# Self-Test: Reading a Binder Interface on a XisI Family Protein

The target is an element excision factor XisI family protein from Cyanophyceae.

Target sequence: MESRYRYLNILETIIRDYYNWVNDANNDTDEYCLIIDRERGYFLLHSISWEGDRRYDRTMIFVRLKNDKIWIETDETKRGITPDLLQAGIPNTEIVLGFLPPSKRPLSDFALC

Starting minibinder, the first parent sequence: MDKEFVDFLEDEVKEILDLLLSDEFDFYKKEYGNEIRMYYYMAYFIYNLFEKGEDELAIKKLEKFLKDFFKFLKENIN

This is the structural model for those sequences.
């Protein structure tokens, strides 16, 4: 309960900082959508961009709190989210690299599930 | 543990972090983006252990990391 609330706050702070950073650097061709559902523990940063008549639609960040651990499902940012989590004091055993297939997760030093 | 040796190893990990963020891997991120991200996160975890003074664990993790990472580079990165 205390750990869930703390993790939700850390995740929200991190994803809002990324959102603000990309919006401050925005070049009018990109739109960033921040989606936060604290009850379900979902944190999503999505981008829509245009190159001429071509539409690009991608998830930049998808992180969720699942079974009391932080799951990194998508991380397309340059630096990545995990350094921020570790610096906030979240142990490696509570972070799952969800973007890896389960067979590769044992190599990573992070949680398996 | 010798403080100078530990400081040297921590500095080496920091250089690895800089390398993994560098443009040298941009081409490979299309096929190996998840693996490159994994190795960056592992290196950062090791760096964080050194920063916390958990030097023995950091060195053990570093030895395994270097073996796995150089094997990955040799097999997949030209």
């Amino acid at each position: 309960m205390e750990s869930r609330y703390r993790y939700l706050n850390i995740l929200e702070t991190i994803i809002r900082d990324y959102y603000n950073w990309v919006n401050d650097a925005n070049n009018d061709t990109d739109e960033y959508c921040l989606i936060i559902d604290r009850e379900r523990g979902y944190f999503l940063l999505h981008s829509i961009s245009w190159e001429g008549d071509r539409r690009y639609d991608r998830t930049m960040i998808f992180v969720r709190l699942k079974n009391d651990k932080i799951w990194i499902e998508t991380d397309e940012t340059k630096r990545g989210i995990t350094p921020d989590l570790l610096q906030a004091g979240i142990p490696n055993t509570e972070i799952v690299l969800g973007f890896l297939p389960p067979s590769k997760r044992p190599l990573s030093d992070f949680a398996l599930c | 543990m010798d403080k100078e040796f530990v400081d040297f190893l921590e500095d080496e990990v920091k250089e690895i972090l800089d390398l993994l963020l560098s443009d040298e891997f941009d081409f490979y991120k299309k096929e190996y983006g998840n693996e490159i991200r994994m190795y960056y996160y592992m290196a950062y975890f090791i760096y964080n252990l050194f920063e916390k003074g958990e030097d023995e664990l950091a060195i053990k993790k570093l030895e395994k990391f270097l073996k796995d990472f150089f094997k990955f580079l040799k097999e997949n990165i030209n």

Every structure and outcome below is computed by a structure prediction model, not measured in an assay.

## The Met38 face of helix 2

Problem: A mutant carries three changes on binder helix 2: alanine in place of Met38, phenylalanine in place of Tyr44 and leucine in place of Asn48. How does it compare with the parent sequence?

Solution: It is expected to be a much weaker binder, so the parent sequence stays. Met38 touches target Leu97, Leu100, Leu107 and Ser108; Ala38 reaches only Leu100. Phe44 still lies against Pro83 and Gln87 but loses Tyr44's hydrogen bond to Gln87. Leu48 gains contact with Leu86 and Gln87. The small alanine probably leaves nonpolar surface uncovered, a loss the new leucine does not appear to repay.

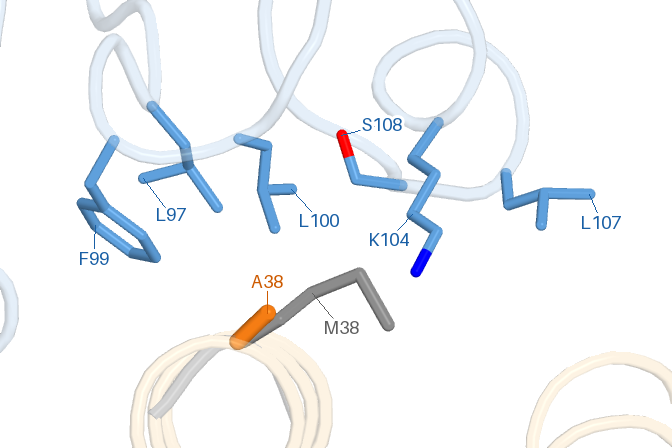
Alanine in place of Met38, near target Leu97, Phe99, Leu100, Lys104, Leu107 and Ser108; old side chain gray, new one orange, target residues blue. These views use one predicted model apiece and draw its polar contacts as dashes; a bond that most other predictions lack is treated as absent in the text.

Problem: Now arginine replaces both Glu35 and Met38, again with phenylalanine in place of Tyr44. What happens?

Solution: The modelled interaction gets much weaker, and the parent sequence is kept. Glu35 forms a salt bridge with target Lys104, while Arg35 makes no steady contact. Arg38 keeps Leu100, Leu107 and Ser108 but loses Leu97. Phe44 gains Leu86 and again gives up the hydrogen bond to Gln87. A likely factor is charge: arginine cannot pair with a lysine as glutamate does.

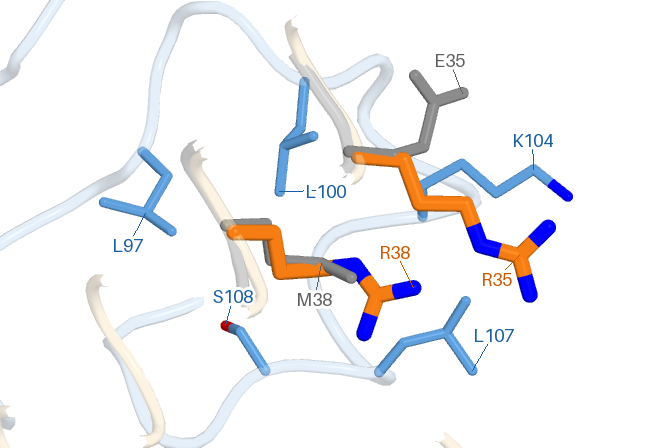
Arginine in place of Met38 and of Glu35, with target Leu97, Leu100, Lys104, Leu107 and Ser108.

Problem: Tyrosine replaces Leu21 on helix 1, while threonine replaces Met38 and leucine replaces Tyr41 on helix 2. Stronger or weaker?

Solution: This mutant underperforms by a wide margin in silico, and the parent sequence stands. Tyr21 keeps its neighbors, Lys78 and Arg79, and its backbone gains a hydrogen bond to Lys78. Thr38 retains only Leu100. Tyr41 hydrogen-bonds to Asp75 and to the backbone of Ile81 amid a ring of contacts; Leu41 loses both bonds, along with Gly80 and Phe99. Leucine has no polar group to replace those bonds, which may explain part of the drop.

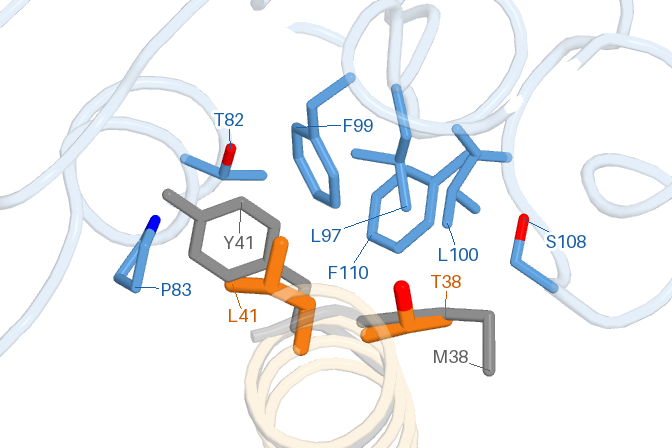
Leucine in place of Tyr41 and threonine in place of Met38, with target Thr82, Pro83, Leu97, Phe99, Leu100, Ser108 and Phe110.

## Arg37, Tyr41 and their neighbors

Problem: Asparagine replaces Arg37, glutamine replaces Tyr41, and, on helix 3, asparagine replaces Lys61. What is the forecast?

Solution: The mutant is predicted to bind far more weakly; nothing is carried forward. The model does not place it reliably, so its new contacts cannot be read. What is at stake is clear from the parent sequence: Arg37 hydrogen-bonds to the backbone of Asp75, Thr77 and Lys78, Tyr41 fills a largely nonpolar pocket, and Lys61 forms a salt bridge with Asp109. Both asparagines lack the positive charge they replace, a plausible contributor.

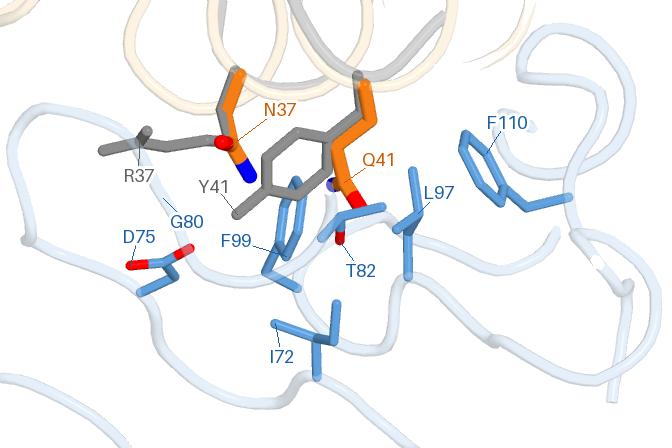
Glutamine in place of Tyr41 and asparagine in place of Arg37, laid onto the parent's pose, with target Ile72, Asp75, Gly80, Thr82, Leu97, Phe99 and Phe110.

Problem: Tryptophan replaces Asn34, glutamate replaces Tyr40 and leucine replaces Tyr41, all on helix 2. Does the extra bulk at position 34 help?

Solution: The mutant as a whole is predicted to bind worse, a plain drop, and the parent sequence remains. Trp34 does add contacts with Leu100, Pro101 and Lys104 beside Phe99, but loses Asn34's hydrogen bond to the Phe99 backbone. Glu40 gives up Tyr40's firm contacts with Arg79 and Pro83. Leu41 keeps most of its nonpolar neighbors without either hydrogen bond, and unchanged Glu35 loses its salt bridge. More contact area at 34 seemingly does not offset these losses.

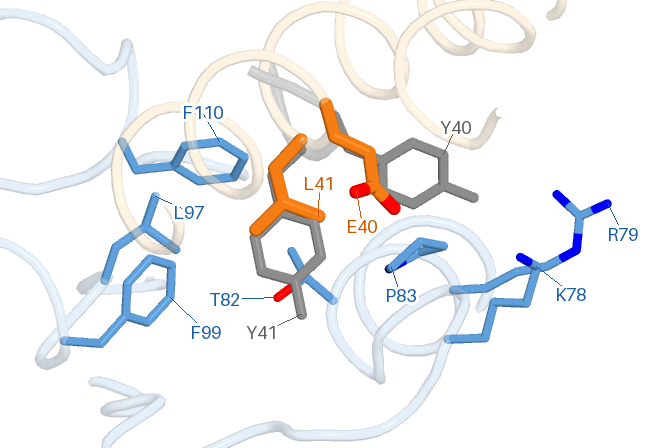
Leucine in place of Tyr41 and glutamate in place of Tyr40, with target Lys78, Arg79, Thr82, Pro83, Leu97, Phe99 and Phe110.

Problem: Aspartate replaces Arg37, lysine replaces Met42 and leucine replaces Phe45. How does this helix 2 trio fare?

Solution: It is expected to be a much weaker binder, and the parent sequence holds. Asp37 still touches Phe99 but makes none of arginine's backbone hydrogen bonds. Lys42 trades contact with Leu107 for a hydrogen bond to that residue's backbone and a salt bridge with Asp109, while Lys61 loses its own contacts with Asp109. Leu45 keeps Leu86, Asn92 and Asp109 and adds Phe110. The negative charge at 37, on a stretch containing target Asp75, is one likely cost.

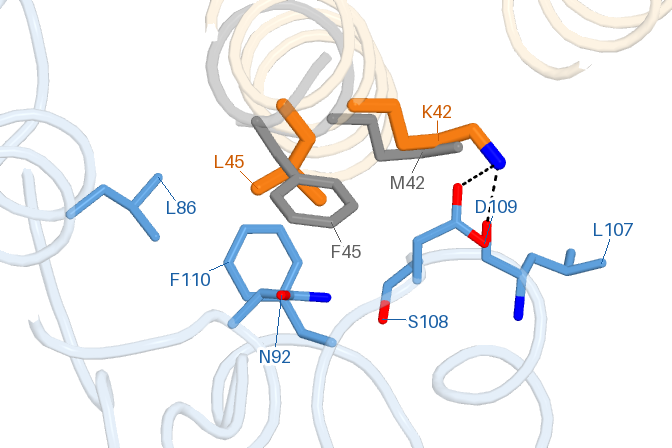
Leucine in place of Phe45 and lysine in place of Met42, with target Leu86, Asn92, Leu107, Ser108, Asp109 and Phe110.

Problem: Tyrosine replaces Arg37, isoleucine replaces Tyr40 and leucine replaces Met42. All three are sizeable side chains; is that enough?

Solution: The modelled interaction gets much weaker, so these changes are dropped. No dependable placement comes out of the model, and the new contacts stay unknown. In the parent sequence, Arg37 holds three backbone positions, Tyr40 lies against Arg79 and Pro83, and Met42 covers Leu107 and Ser108. Tyrosine's lack of a positive charge may matter, but the trio cannot be separated.

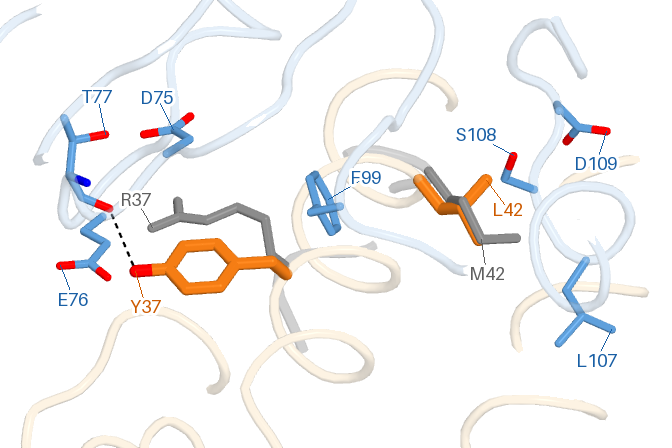
Tyrosine in place of Arg37 and leucine in place of Met42, with target Asp75, Glu76, Thr77, Phe99, Leu107, Ser108 and Asp109.

## Asn34 and Phe45, toward either end of the contact

Problem: Lysine replaces Asn34, glutamine replaces Met38 and serine replaces Phe45. What should we expect?

Solution: This mutant is predicted to bind far worse, leaving the parent sequence in place. Again the pose is too uncertain to read. Phe45 normally rests against Leu86, Asn92 and Asp109, and Met38 covers a mostly nonpolar patch. Small, polar serine and polar glutamine probably suit those places poorly.

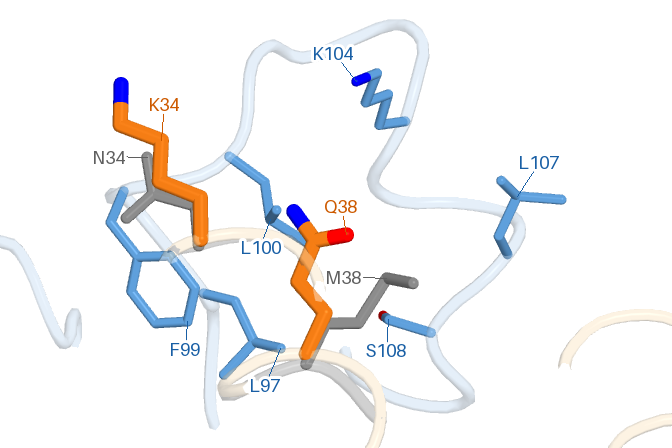
Glutamine in place of Met38 and lysine in place of Asn34, laid onto the parent's pose, with target Leu97, Phe99, Leu100, Lys104, Leu107 and Ser108.

Problem: Phenylalanine replaces Asn34, glutamine replaces Phe45 and lysine replaces Asn48. Does an aromatic ring at 34 make up for one removed at 45?

Solution: Taken together, no: the mutant underperforms heavily in silico, and the parent sequence continues. The model offers no trustworthy arrangement. Asn34 had a hydrogen bond to the Phe99 backbone that phenylalanine's side chain cannot form, and Phe45 had its three neighbors. Asn48 had only a faint contact with Leu86, so less was at stake there.

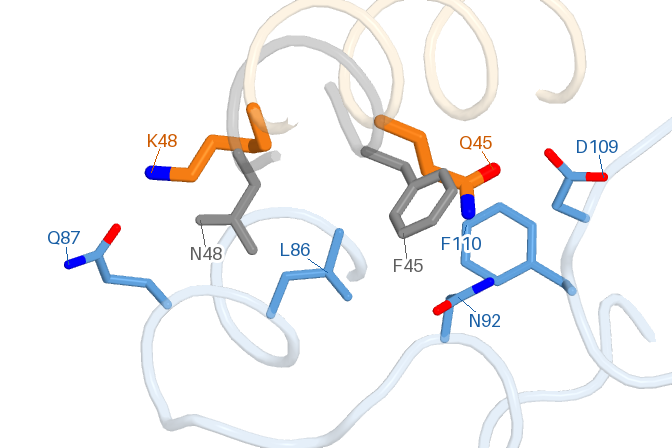
Glutamine in place of Phe45 and lysine in place of Asn48, with target Leu86, Gln87, Asn92, Asp109 and Phe110.

## Position 61 on helix 3, with its helix 2 partners

Problem: Arginine replaces Asn34, glutamate replaces Arg37 and arginine replaces Lys61. Which way does the prediction go?

Solution: Far weaker binding is predicted, and the parent sequence stays. Arg34 touches Phe99 but loses the backbone hydrogen bond. Glu37 sits close to target Asp75, and Arg61 keeps the salt bridge with Asp109 but not the closer packing. Repulsion between the two negative charges, Glu37 and Asp75, is the likeliest single problem.

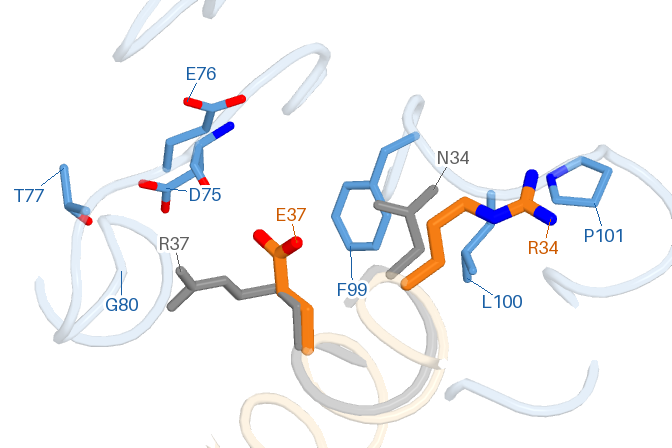
Glutamate in place of Arg37 and arginine in place of Asn34, with target Asp75, Glu76, Thr77, Gly80, Phe99, Leu100 and Pro101.

Problem: Tyrosine replaces both Arg37 and Lys61, and histidine replaces Phe45. Can new hydrogen bonds replace charge?

Solution: Not in this mutant, which is expected to be a much weaker binder; the parent sequence is unchanged. Tyr37 keeps Phe99 and a hydrogen bond to the Thr77 backbone but loses those to Asp75 and Lys78. His45 gains a hydrogen bond to Asn92 and loses Asp109. Tyr61 also hydrogen-bonds to Asn92, without lysine's salt bridge, although Lys64 now forms one with Asp109. Fewer backbone bonds at 37 may weigh most, but that is uncertain.

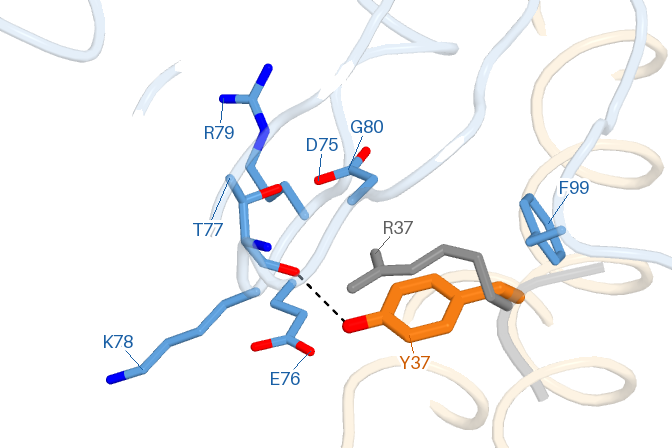
Tyrosine in place of Arg37, with target Asp75, Glu76, Thr77, Lys78, Arg79, Gly80 and Phe99.

Problem: Proline replaces Phe27, histidine replaces Asn48 on helix 2, and arginine replaces Lys61 on helix 3. Better or worse?

Solution: The mutant is predicted to bind better, a plain gain, and all three changes carry forward. Residue 27 has no steady target contact before or after. His48 settles against Leu86, which Asn48 hardly reached. Arg61 preserves both the contact and the salt bridge with Asp109, as expected when one positive side chain replaces another. The contacts do not show how the gain divides, or what proline contributes.

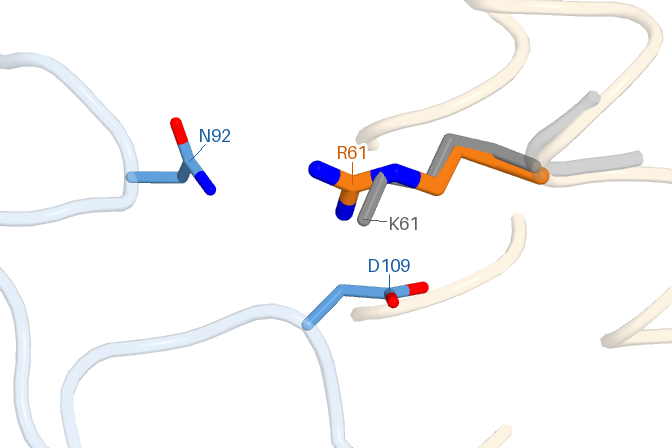
Arginine in place of Lys61, with target Asn92 and Asp109.

## Across helix 2 and onto Leu107

Problem: The parent sequence now contains Pro27, His48 and Arg61. Glutamine replaces Asn34, histidine replaces Tyr41 and methionine replaces Phe45. What follows?

Solution: The modelled interaction gets much weaker, so the new parent sequence stands. Gln34 keeps the hydrogen bond to the Phe99 backbone but loses contact with its ring. His41 bonds to Thr82 instead of Asp75 and the Ile81 backbone, and loses Gly80 and Pro83. Met45 finds Phe110 but lets go of Leu86 and Asp109, and Arg61 loses its salt bridge. Histidine's smaller ring probably fills the Tyr41 site less well.

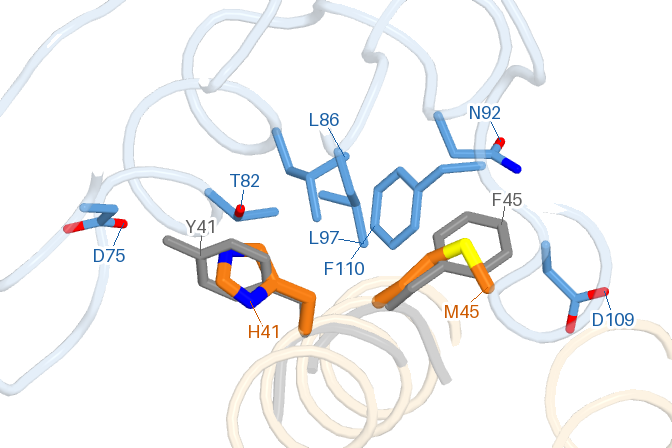
Histidine in place of Tyr41 and methionine in place of Phe45, with target Asp75, Thr82, Leu86, Asn92, Leu97, Asp109 and Phe110.

Problem: Aspartate replaces Asn34 and glutamine replaces Tyr40 on helix 2, while leucine replaces Asp68 on helix 3. Two of these sites have clear contacts to lose. What is the result?

Solution: The mutant plainly outperforms the parent sequence in silico, and its three changes join the earlier three. Asp34 keeps Phe99 but loses the hydrogen bond to its backbone, and Gln40 loses every steady contact Tyr40 had. Against that, Leu68 covers Leu107, Arg37 gains a salt bridge with Asp75, and Tyr41 adds Ile72 while losing its bond to the Ile81 backbone. Leucine meeting leucine is a sensible nonpolar match, but credit cannot be assigned to one change.

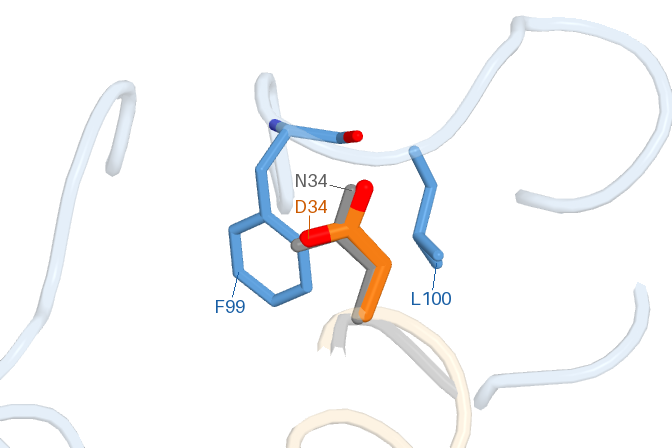
Aspartate in place of Asn34, with target Phe99 and Leu100.

Problem: On this six-change parent sequence, lysine replaces Asp7 on helix 1, aspartate replaces Glu35 and tyrosine replaces Phe45. Does anything shift?

Solution: Predicted binding is about level, so the parent sequence is retained. Residue 7 has no steady target contact either way. Asp35 maintains the salt bridge with Lys104, as its matching charge allows. Tyr45 keeps all three of phenylalanine's neighbors and adds a hydrogen bond to Asn92, with no visible overall benefit.

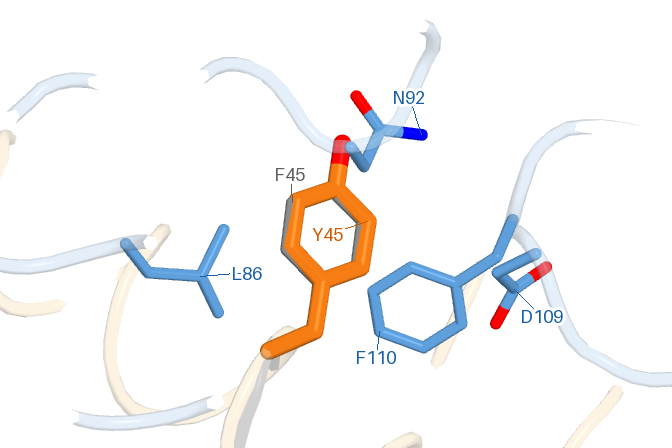
Tyrosine in place of Phe45, with target Leu86, Asn92, Asp109 and Phe110.

Problem: Glutamate replaces Asp23, valine replaces Glu35 and tryptophan replaces Phe45, all on helix 2. Does the larger ring pay off?

Solution: Not in this company: the mutant is predicted to bind more weakly, a plain loss, and the parent sequence stands. Trp45 touches the same three residues as Phe45. Glu23 loses Asp23's salt bridge with Lys78, and Val35 touches Lys104 without pairing with its charge. Those two missing salt bridges are a reasonable explanation, despite a few new contacts elsewhere.

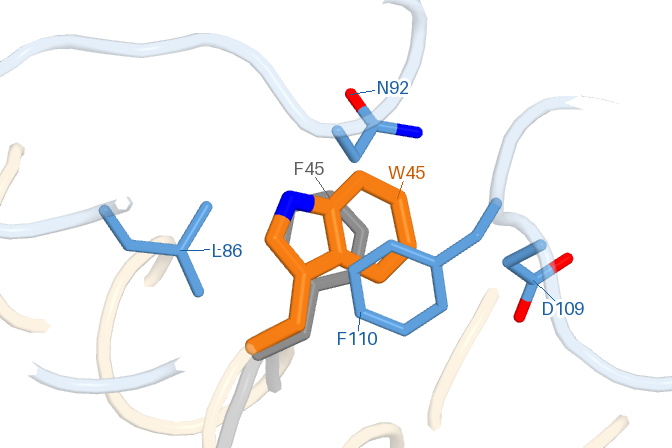
Tryptophan in place of Phe45, with target Leu86, Asn92, Asp109 and Phe110.

## What this target wants from a binder

The best design overall carries Pro27, Asp34, Gln40, His48, Arg61 and Leu68, and is predicted to bind better than the starting sequence.

Final binder sequence: MDKEFVDFLEDEVKEILDLLLSDEFDPYKKEYGDEIRMYQYMAYFIYHLFEKGEDELAIKRLEKFLKLFFKFLKENIN

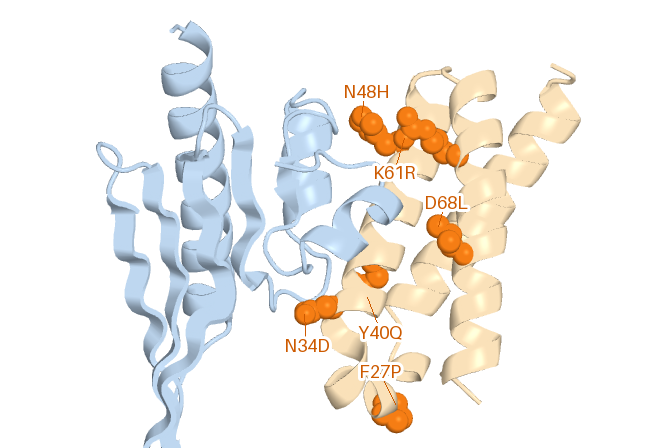
The whole final complex, target pale blue and binder pale orange, with side chains that differ from the start as orange spheres.

Every mutant combined three changes, so these lessons are what the predictions favor, not isolated effects.

The center belongs to helix 2. Position 41 favors tyrosine, which combines an aromatic ring with a polar group; leucine, glutamine and histidine all appeared in weaker mutants. Position 37 favors arginine, facing Asp75 and nearby backbone; avoid acids there especially, and note that asparagine and tyrosine fared no better. Position 38 favors methionine's nonpolar reach over alanine, threonine, glutamine or arginine.

At the edges, position 45 favors a large aromatic: phenylalanine, or tyrosine at no apparent cost, with tryptophan unresolved. Position 35 wants an acid for Lys104, and position 61 a positive charge for Asp109. On helix 3, Leu68 suits Leu107. Position 34 accepts asparagine or aspartate, while bulkier replacements came only in weaker mutants. Position 40 looks more forgiving, since glutamine there loses its contacts within a stronger mutant.